Side-chain substitutions in a nanobody designed against an Smr domain-containing protein

The target is an Smr domain-containing protein from unclassified Nitrospirota, possibly a single domain of it: MPEALEEVERFLDRATLSGFSSAMIIHGIGTGALKMAVTELLKDHPLVSALRPGKPEEGGPGVTVAELKT

The starting binder is a 126-residue nanobody (VHH): QVQLQESGGGLVMTGGSLRLSCAVSGRTIDDFVMAWFRQAPGKEREFVSGMIPLIDKTYSADSVKDRFTISRDKTKNTVYLQMNSLKPEDTAVYYCAATRFGTSDPNTDEELYDYWGQGTQVTVSS

Predicted structure:
Amino acid sequence: MPEALEEVERFLDRATLSGFSSAMIIHGIGTGALKMAVTELLKDHPLVSALRPGKPEEGGPGVTVAELKT
Amino acid sequence: QVQLQESGGGLVMTGGSLRLSCAVSGRTIDDFVMAWFRQAPGKEREFVSGMIPLIDKTYSADSVKDRFTISRDKTKNTVYLQMNSLKPEDTAVYYCAATRFGTSDPNTDEELYDYWGQGTQVTVSS
Repeated sequence: MPEALEEVERFLDRATLSGFSSAMIIHGIGTGALKMAVTELLKDHPLVSALRPGKPEEGGPGVTVAELKT
Repeated sequence: QVQLQESGGGLVMTGGSLRLSCAVSGRTIDDFVMAWFRQAPGKEREFVSGMIPLIDKTYSADSVKDRFTISRDKTKNTVYLQMNSLKPEDTAVYYCAATRFGTSDPNTDEELYDYWGQGTQVTVSS
């Protein structure tokens, strides 16, 4: 779990530096533990402007999308 | 614990075809963005083709998009690269890569990928 959250942090830094407008985190539905941890990390994160579940074409509830601040 | 194993490389004549396989163990391919990269001798590693298996979304570099097709088989937990009309310029070590993260653009930067296979050699002769 801590390793996955470190991966998320590292990815957000790279995505922001590369100028992407959003980051998609694929976590599955499973037990919900990873989804919950990712949501808690991101909901007040300084690089994230909005957080939402994936659209059907993005993978639905198995995906969390973080809109990134420009 | 996630491991990627490439296979299917070899020697082929110009105009020939090969299919590369990337078998994934440890997690389902539906948890990943998957890609193929290649590295020719003396060159930097470059993006070839990628996909999001969960939604069957694919994208390829312009130089190969009319000749190479990426696909997946969820029951075998495997991603494929079908390479047609091969040219000597396609000679390289081909690497399979994976990450759990997507972006607003196709993931073409190798630094976005966390898991890598060891590579499989493709040699296209005249």

The target site combines a helix bearing Glu7, Phe11 and Arg14, a loop carrying Phe20 and Ser21, and a strand running from Ser22 to Ile26, with Glu57, Glu58 and Gly59 to one side. The nanobody's CDR3 pairs with the strand through its backbone and covers the helix, while CDR2 meets the flanking patch. Both chains are numbered sequentially, without an antibody numbering scheme, and all substitutions are in the binder. Every complex described is a model, and every binding outcome is a prediction rather than a measurement.

1. Under the F101M/G102R/Y115R variant, interaction with the target is predicted to be disfavoured. In the starting CDR3, Phe101 rests against the target's Glu7, Val8, Phe11 and Ile25, Gly102 forms a backbone hydrogen bond with Met24, and Tyr115 hydrogen-bonds to Glu7. The candidate cannot be placed reliably on the target. Removing two aromatic rings while adding two positive charges may disrupt this fit, but no substitution can be singled out.

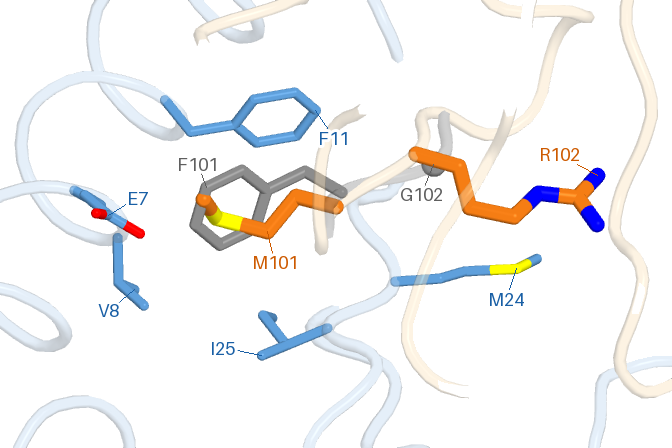
F101M and G102R near target Glu7, Phe11, Met24 and Ile25, with old side chains in gray, new ones in orange and target residues in blue. Only one of the repeated predictions is pictured each time, with dashes for its possible hydrogen bonds; the text follows the consensus of the predictions, so the two can differ.

2. For I55F/F101L, predicted binding deteriorates. Ile55 in CDR2 ordinarily lies against the target's Glu57 and Glu58, but again no dependable binding mode emerges. Leucine keeps position 101 hydrophobic, so its loss of the ring may matter, although the added bulk at 55 could also be responsible. The starting design remains the current lead.

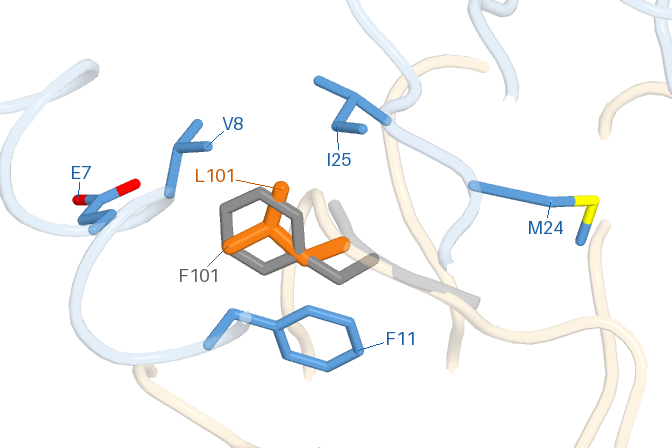
F101L beside target Glu7, Val8, Phe11, Met24 and Ile25.

3. Under D109E/E111W, predicted affinity goes up, and both CDR3 substitutions are carried forward. Position 109 has no stable contact in either form. Glu111 made a backbone hydrogen bond to the target's Arg14, whereas Trp111 spreads across Phe11, Arg14, Ser18 and Phe20. Covering this partly aromatic surface plausibly outweighs the loss of the binder's Ser104 bond to Ser21, Leu112 contact with Phe20 and Asp114 salt bridge with Arg14.

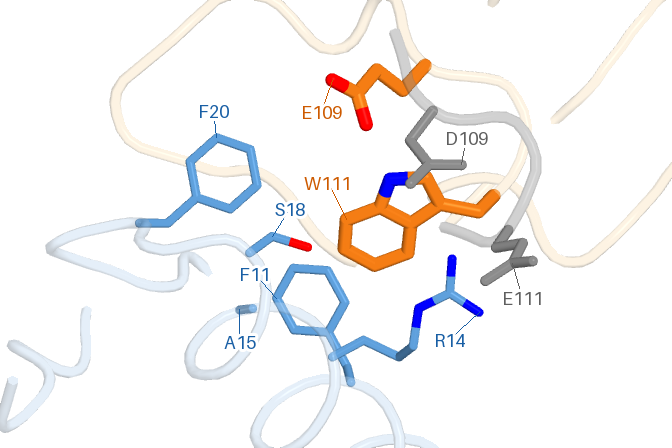
E111W and D109E with target Phe11, Arg14, Ser18 and Phe20.

4. The G102S/D105H/W111E variant is expected to bind less tightly than the current lead. It gives up the tryptophan, adds a side chain where Gly102 pairs with the target's Met24, and replaces Asp105, which only grazes Phe20. Its placement is uncertain. Since Glu111 was compatible with a defined complex at the start, the reversion is unlikely to be the whole explanation.

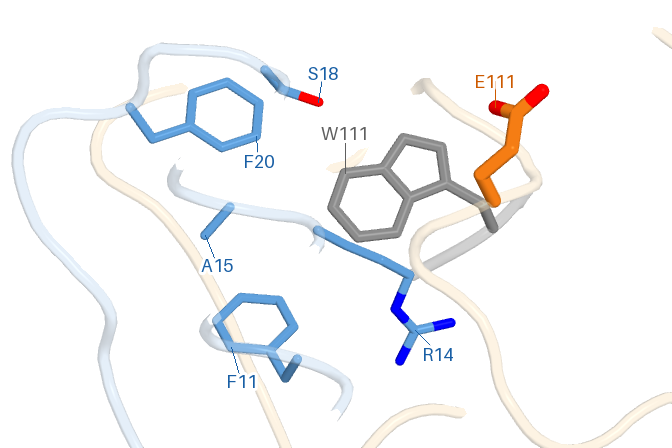
W111E beside target Phe11, Arg14, Ser18 and Phe20.

5. With G102W/T103V/S104D, the modelled interaction is favoured, and this candidate becomes the current lead. Trp102 preserves the backbone bond to the target's Met24 and adds side-chain contact with Met24 and Glu58. Val103 reaches Phe11 as well as the Phe20 that threonine touched, and Asp104 turns a glancing contact into a hydrogen bond with Ser21. All three look complementary, with nonpolar groups covering the methionine and phenylalanines and a carboxylate meeting the serine, though their contributions cannot be separated.

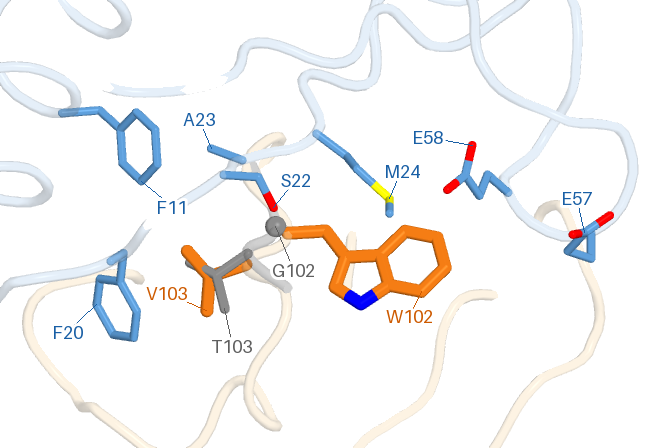
G102W and T103V with target Phe11, Phe20, Met24 and Glu58.

6. For R27I/L54Y, computed binding deteriorates. In CDR1, Arg27 brushes the target's Leu34, while Ile27 finds no lasting partner. In CDR2, Tyr54 retains leucine's contact with Gly59 and adds Val63, and the binder's Arg100 gains a hydrogen bond to the Ile26 backbone. These mostly added contacts do not explain the decline.

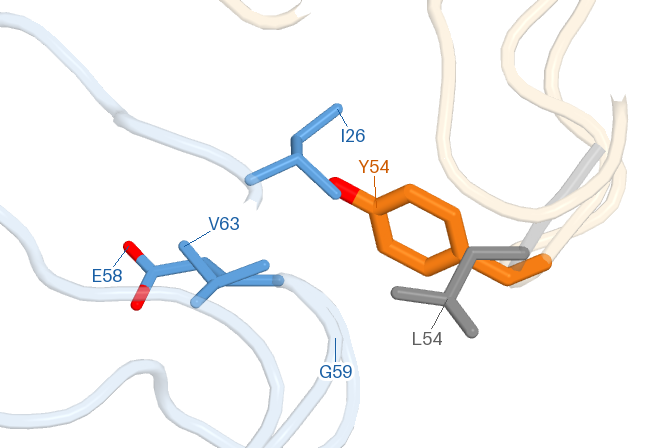
L54Y near target Ile26, Glu58, Gly59 and Val63.

7. Under D31S/F32L, predicted affinity holds roughly steady, and the pair is not retained. Both CDR1 positions skim the target's Ile26 before and after, and position 31 loses a faint contact with Gly28. Elsewhere the binder gains an Arg27 salt bridge with Glu7, along with Arg100 and Trp102 contacts to Ile26, without evident net benefit.

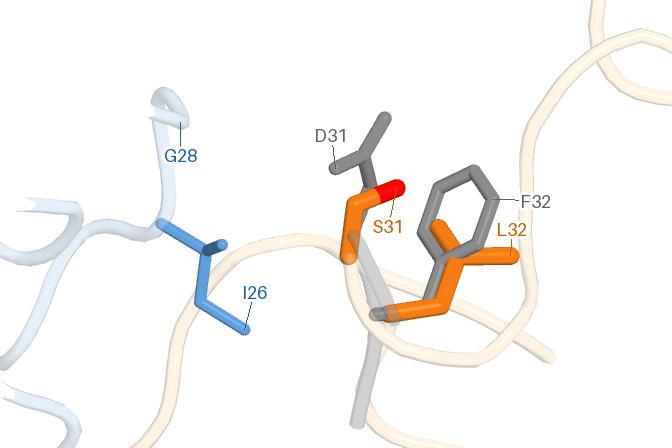
D31S and F32L beside target Ile26 and Gly28.

8. The F32W/F101R/V103M variant is expected to bind far less tightly than the current lead, and the model yields no trustworthy arrangement. Arginine puts a charge where Phe101 met the target's nonpolar Val8, Phe11 and Ile25, which is a likely cost. Larger side chains at 32, near Ile26, and at 103, against Phe11 and Phe20, may contribute.

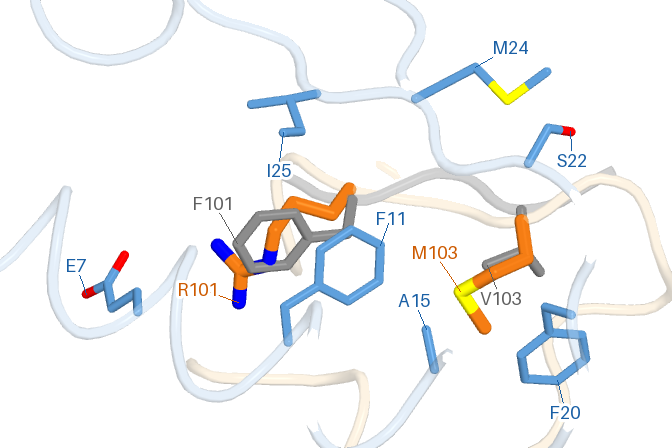
F101R and V103M with target Glu7, Phe11, Phe20 and Ile25.

9. Under the D31L/L54I variant, interaction is predicted to be favoured, and both substitutions are kept. Leu31 settles against the target's Ile26, which aspartate scarcely reached, and Ile54 adds Ile26 to its predecessor's contact with Gly59. The binder's Trp102 also gains Ile26 and Val63. The three side chains appear to form a hydrophobic cluster around the target's isoleucine.

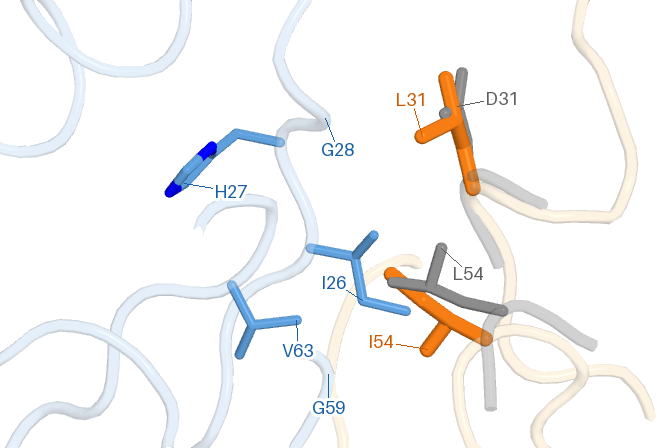
L54I and D31L around target Ile26, Gly28, Gly59 and Val63.

10. For F32L alone, predicted binding improves, giving a new lead. Leucine, like phenylalanine, makes only marginal contact with the target's Ile26, so the benefit is probably indirect. The binder's Arg27 forms a salt bridge with Glu7, and Trp111 gains a backbone hydrogen bond to Arg14 and contact with Ser18. The same substitution brought no clear gain alongside D31S in candidate 7, suggesting that its value depends on its neighbours.

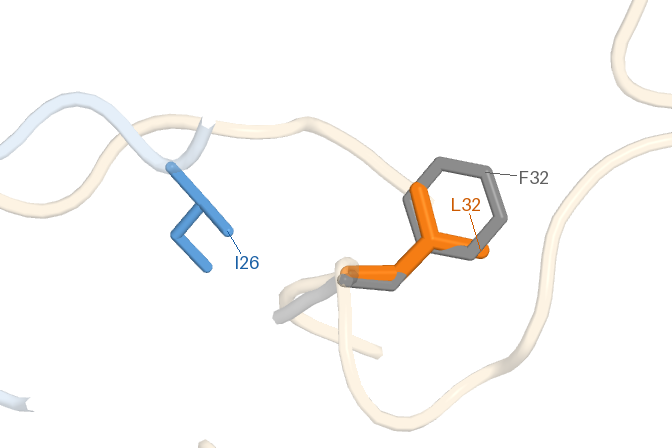
F32L beside target Ile26.

11. Under L31I/R100K, computed affinity falls sharply. Ile31 still contacts the target's Ile26. In CDR3, Lys100 keeps arginine's salt bridge with Glu7 and its backbone pairing with Ile26, but lacks the additional hydrogen bond to that residue's backbone. The binder's Arg27–Glu7, Trp111–Ser18 and Tyr115–Glu3 contacts also disappear, so these conservative changes seem to unsettle a wider area.

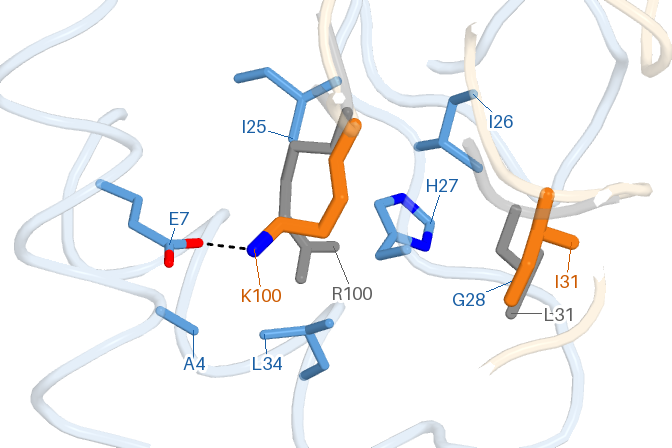
R100K and L31I with target Glu7, Ile25, Ile26 and Gly28.

12. The R27M/L31I/D105Y variant is expected to bind much less tightly than the current lead. Neutral Met27 cannot sustain the salt bridge with the target's Glu7, and Tyr105 loses aspartate's contact with Phe20. Ile31 stays against Ile26, but the Trp111–Ser18 and Tyr115–Glu3 contacts vanish again. Their recurrence as losses casts suspicion on the β-branched isoleucine, although L31I is never tested alone.

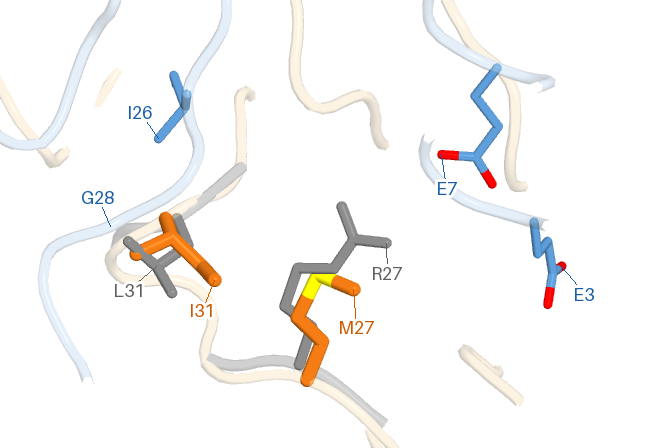
L31I and R27M with target Glu3, Glu7, Ile26 and Gly28.

13. With R100G/D105T, the modelled interaction is strongly favoured, and this candidate takes the lead. Gly100 gives up the salt bridge with the target's Glu7 but hydrogen-bonds to it through the backbone, while still pairing with Ile26. Thr105 draws back from Phe20 as the binder's Asp104 gains contact with Phe20 and a bond to the Ser21 backbone, and Gln1 bonds to Glu3. Phe101 loses contact with Glu7 and Val8, and Trp111 loses its bond to Arg14. Glycine may let CDR3 seat more comfortably, though the threonine could share the credit.

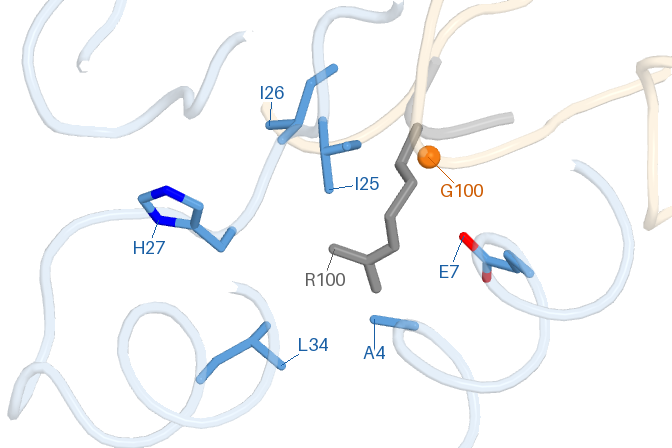
R100G near target Ala4, Glu7, Ile25 and Ile26.

14. For V103W/D114Y, predicted binding deteriorates markedly. Trp103 extends beyond the target's Phe11 and Phe20 to Ala15, Ser22, Ala23 and Leu68. Tyr114 removes a like-charge approach to Glu7 and hydrogen-bonds to Glu6, but sacrifices the salt bridge with Arg10. The binder's Asp104 loses its Phe20 and Ser21 backbone contacts, and Gln1 its bond to Glu3. The bulky ring at 103 may displace its neighbours, and the lost ion pair may add to the cost.

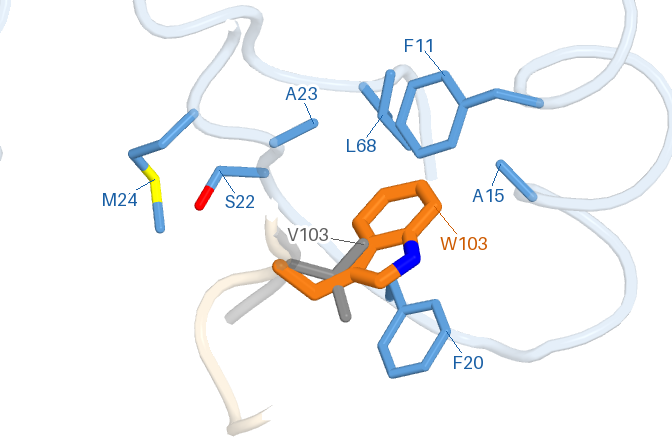
V103W among target Phe11, Ala15, Phe20, Ser22, Ala23 and Leu68.

15. Under T99K/W102M, predicted affinity drops steeply. Lys99 in CDR3, like threonine, hardly reaches the target's Glu7 and forms no salt bridge. Met102 keeps the backbone bond and the contacts with Met24, Ile26 and Val63, but not Glu58. The binder's Asp104 loses Phe20 and its bonds to Ser22, despite gains at Thr105 and Trp111. A flexible methionine may brace the strand pairing less well than a broad indole, although the lysine cannot be excluded.

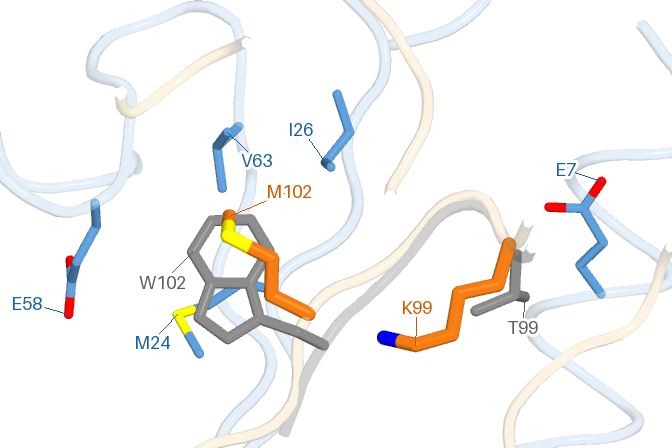
W102M and T99K with target Glu7, Met24, Ile26, Glu58 and Val63.

16. The T99N/G100K variant is expected to bind far less tightly than the current lead. Asn99 shifts to faint contacts with the target's Phe11 and Arg14. Lys100 restores a salt bridge with Glu7, replacing glycine's backbone bond, but the binder's Arg27 loses its own bridge to Glu7, and the Gln1–Glu3 and Asp104–Phe20 contacts go too. As in candidate 11, lysine may compete with Arg27 for the glutamate.

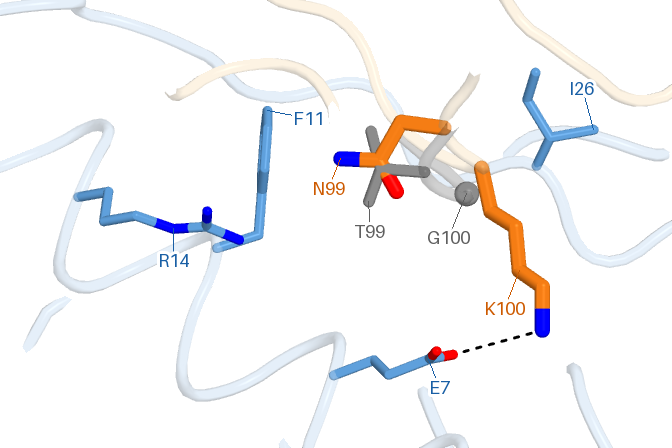
G100K and T99N with target Glu7, Phe11, Arg14 and Ile26.

17. Under the L32V/I54F/Y115R variant, interaction is predicted to be strongly disfavoured. Val32 remains marginal to the target's Ile26, and Phe54 adds Val63 to the contacts with Ile26 and Gly59. Arg115 exchanges tyrosine's hydrogen bond and close contact with Glu7 for a salt bridge. Although Ile55 and Phe101 gain contacts, the binder's Arg27 and Gly100 lose their bonds to Glu7, and Gln1 its bond to Glu3. The new charge may disturb this network, but the three substitutions remain confounded.

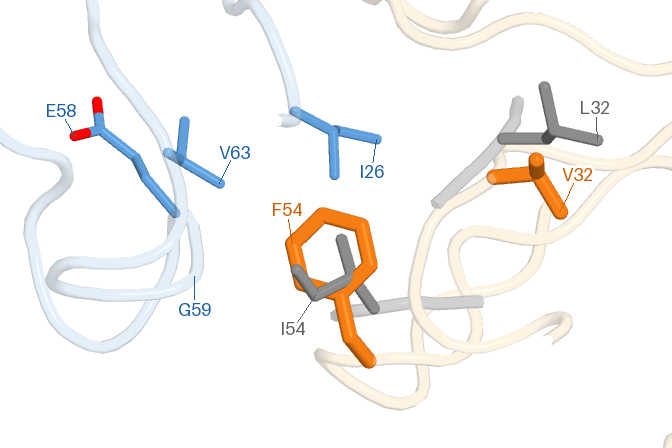
I54F and L32V with target Ile26, Glu58, Gly59 and Val63.

The best design overall is candidate 13, which has a confidently modelled interface and far better predicted binding than the start. It carries D31L/F32L/L54I/R100G/G102W/T103V/S104D/D105T/D109E/E111W.

Its sequence is: QVQLQESGGGLVMTGGSLRLSCAVSGRTIDLLVMAWFRQAPGKEREFVSGMIPIIDKTYSADSVKDRFTISRDKTKNTVYLQMNSLKPEDTAVYYCAATGFWVDTPNTEEWLYDYWGQGTQVTVSS

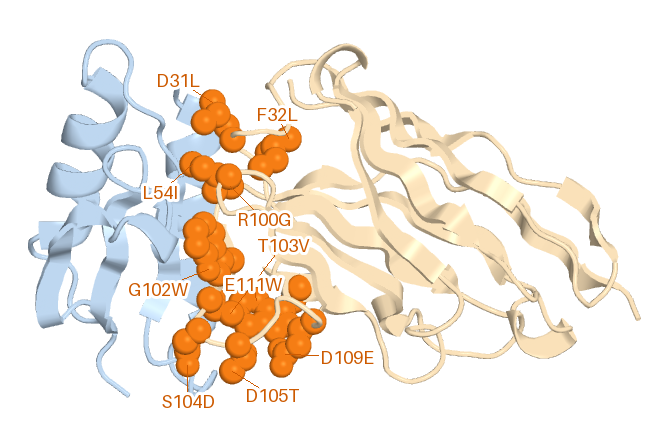
The final complex, with the target in pale blue, the binder in pale orange and side chains that differ from the start as orange spheres.

The predictions favour a binder whose CDR3 backbone pairs with the target strand, through Gly100 to Ile26, Trp102 to Met24 and Asp104 to Ser22, with Asp104 also bonding to Ser21. Two hydrophobic patches flank this pairing. The one around the target's Phe11 and Phe20 suits aromatic rings at binder positions 101 and 111, a compact valine at 103 and leucine at 112. The one around Met24 and Ile26 suits tryptophan at 102 and aliphatic side chains at 31 and 54, with leucine at 32 helping indirectly. On the helix, the models favour Arg27 pairing with the target's Glu3 and Glu7, Tyr115 and the Gly100 backbone bonding to Glu7, and Asp114 pairing with Arg10.

The same predictions argue against replacing Phe101, enlarging Val103, placing aromatic rings at 54 or isoleucine at 31, and crowding Glu7 with further positive charges at 99, 100 or 115. These cautions come from combined substitutions and are therefore inferences. Throughout, an added contact or salt bridge is a poor guide to predicted affinity when it displaces the interactions around it.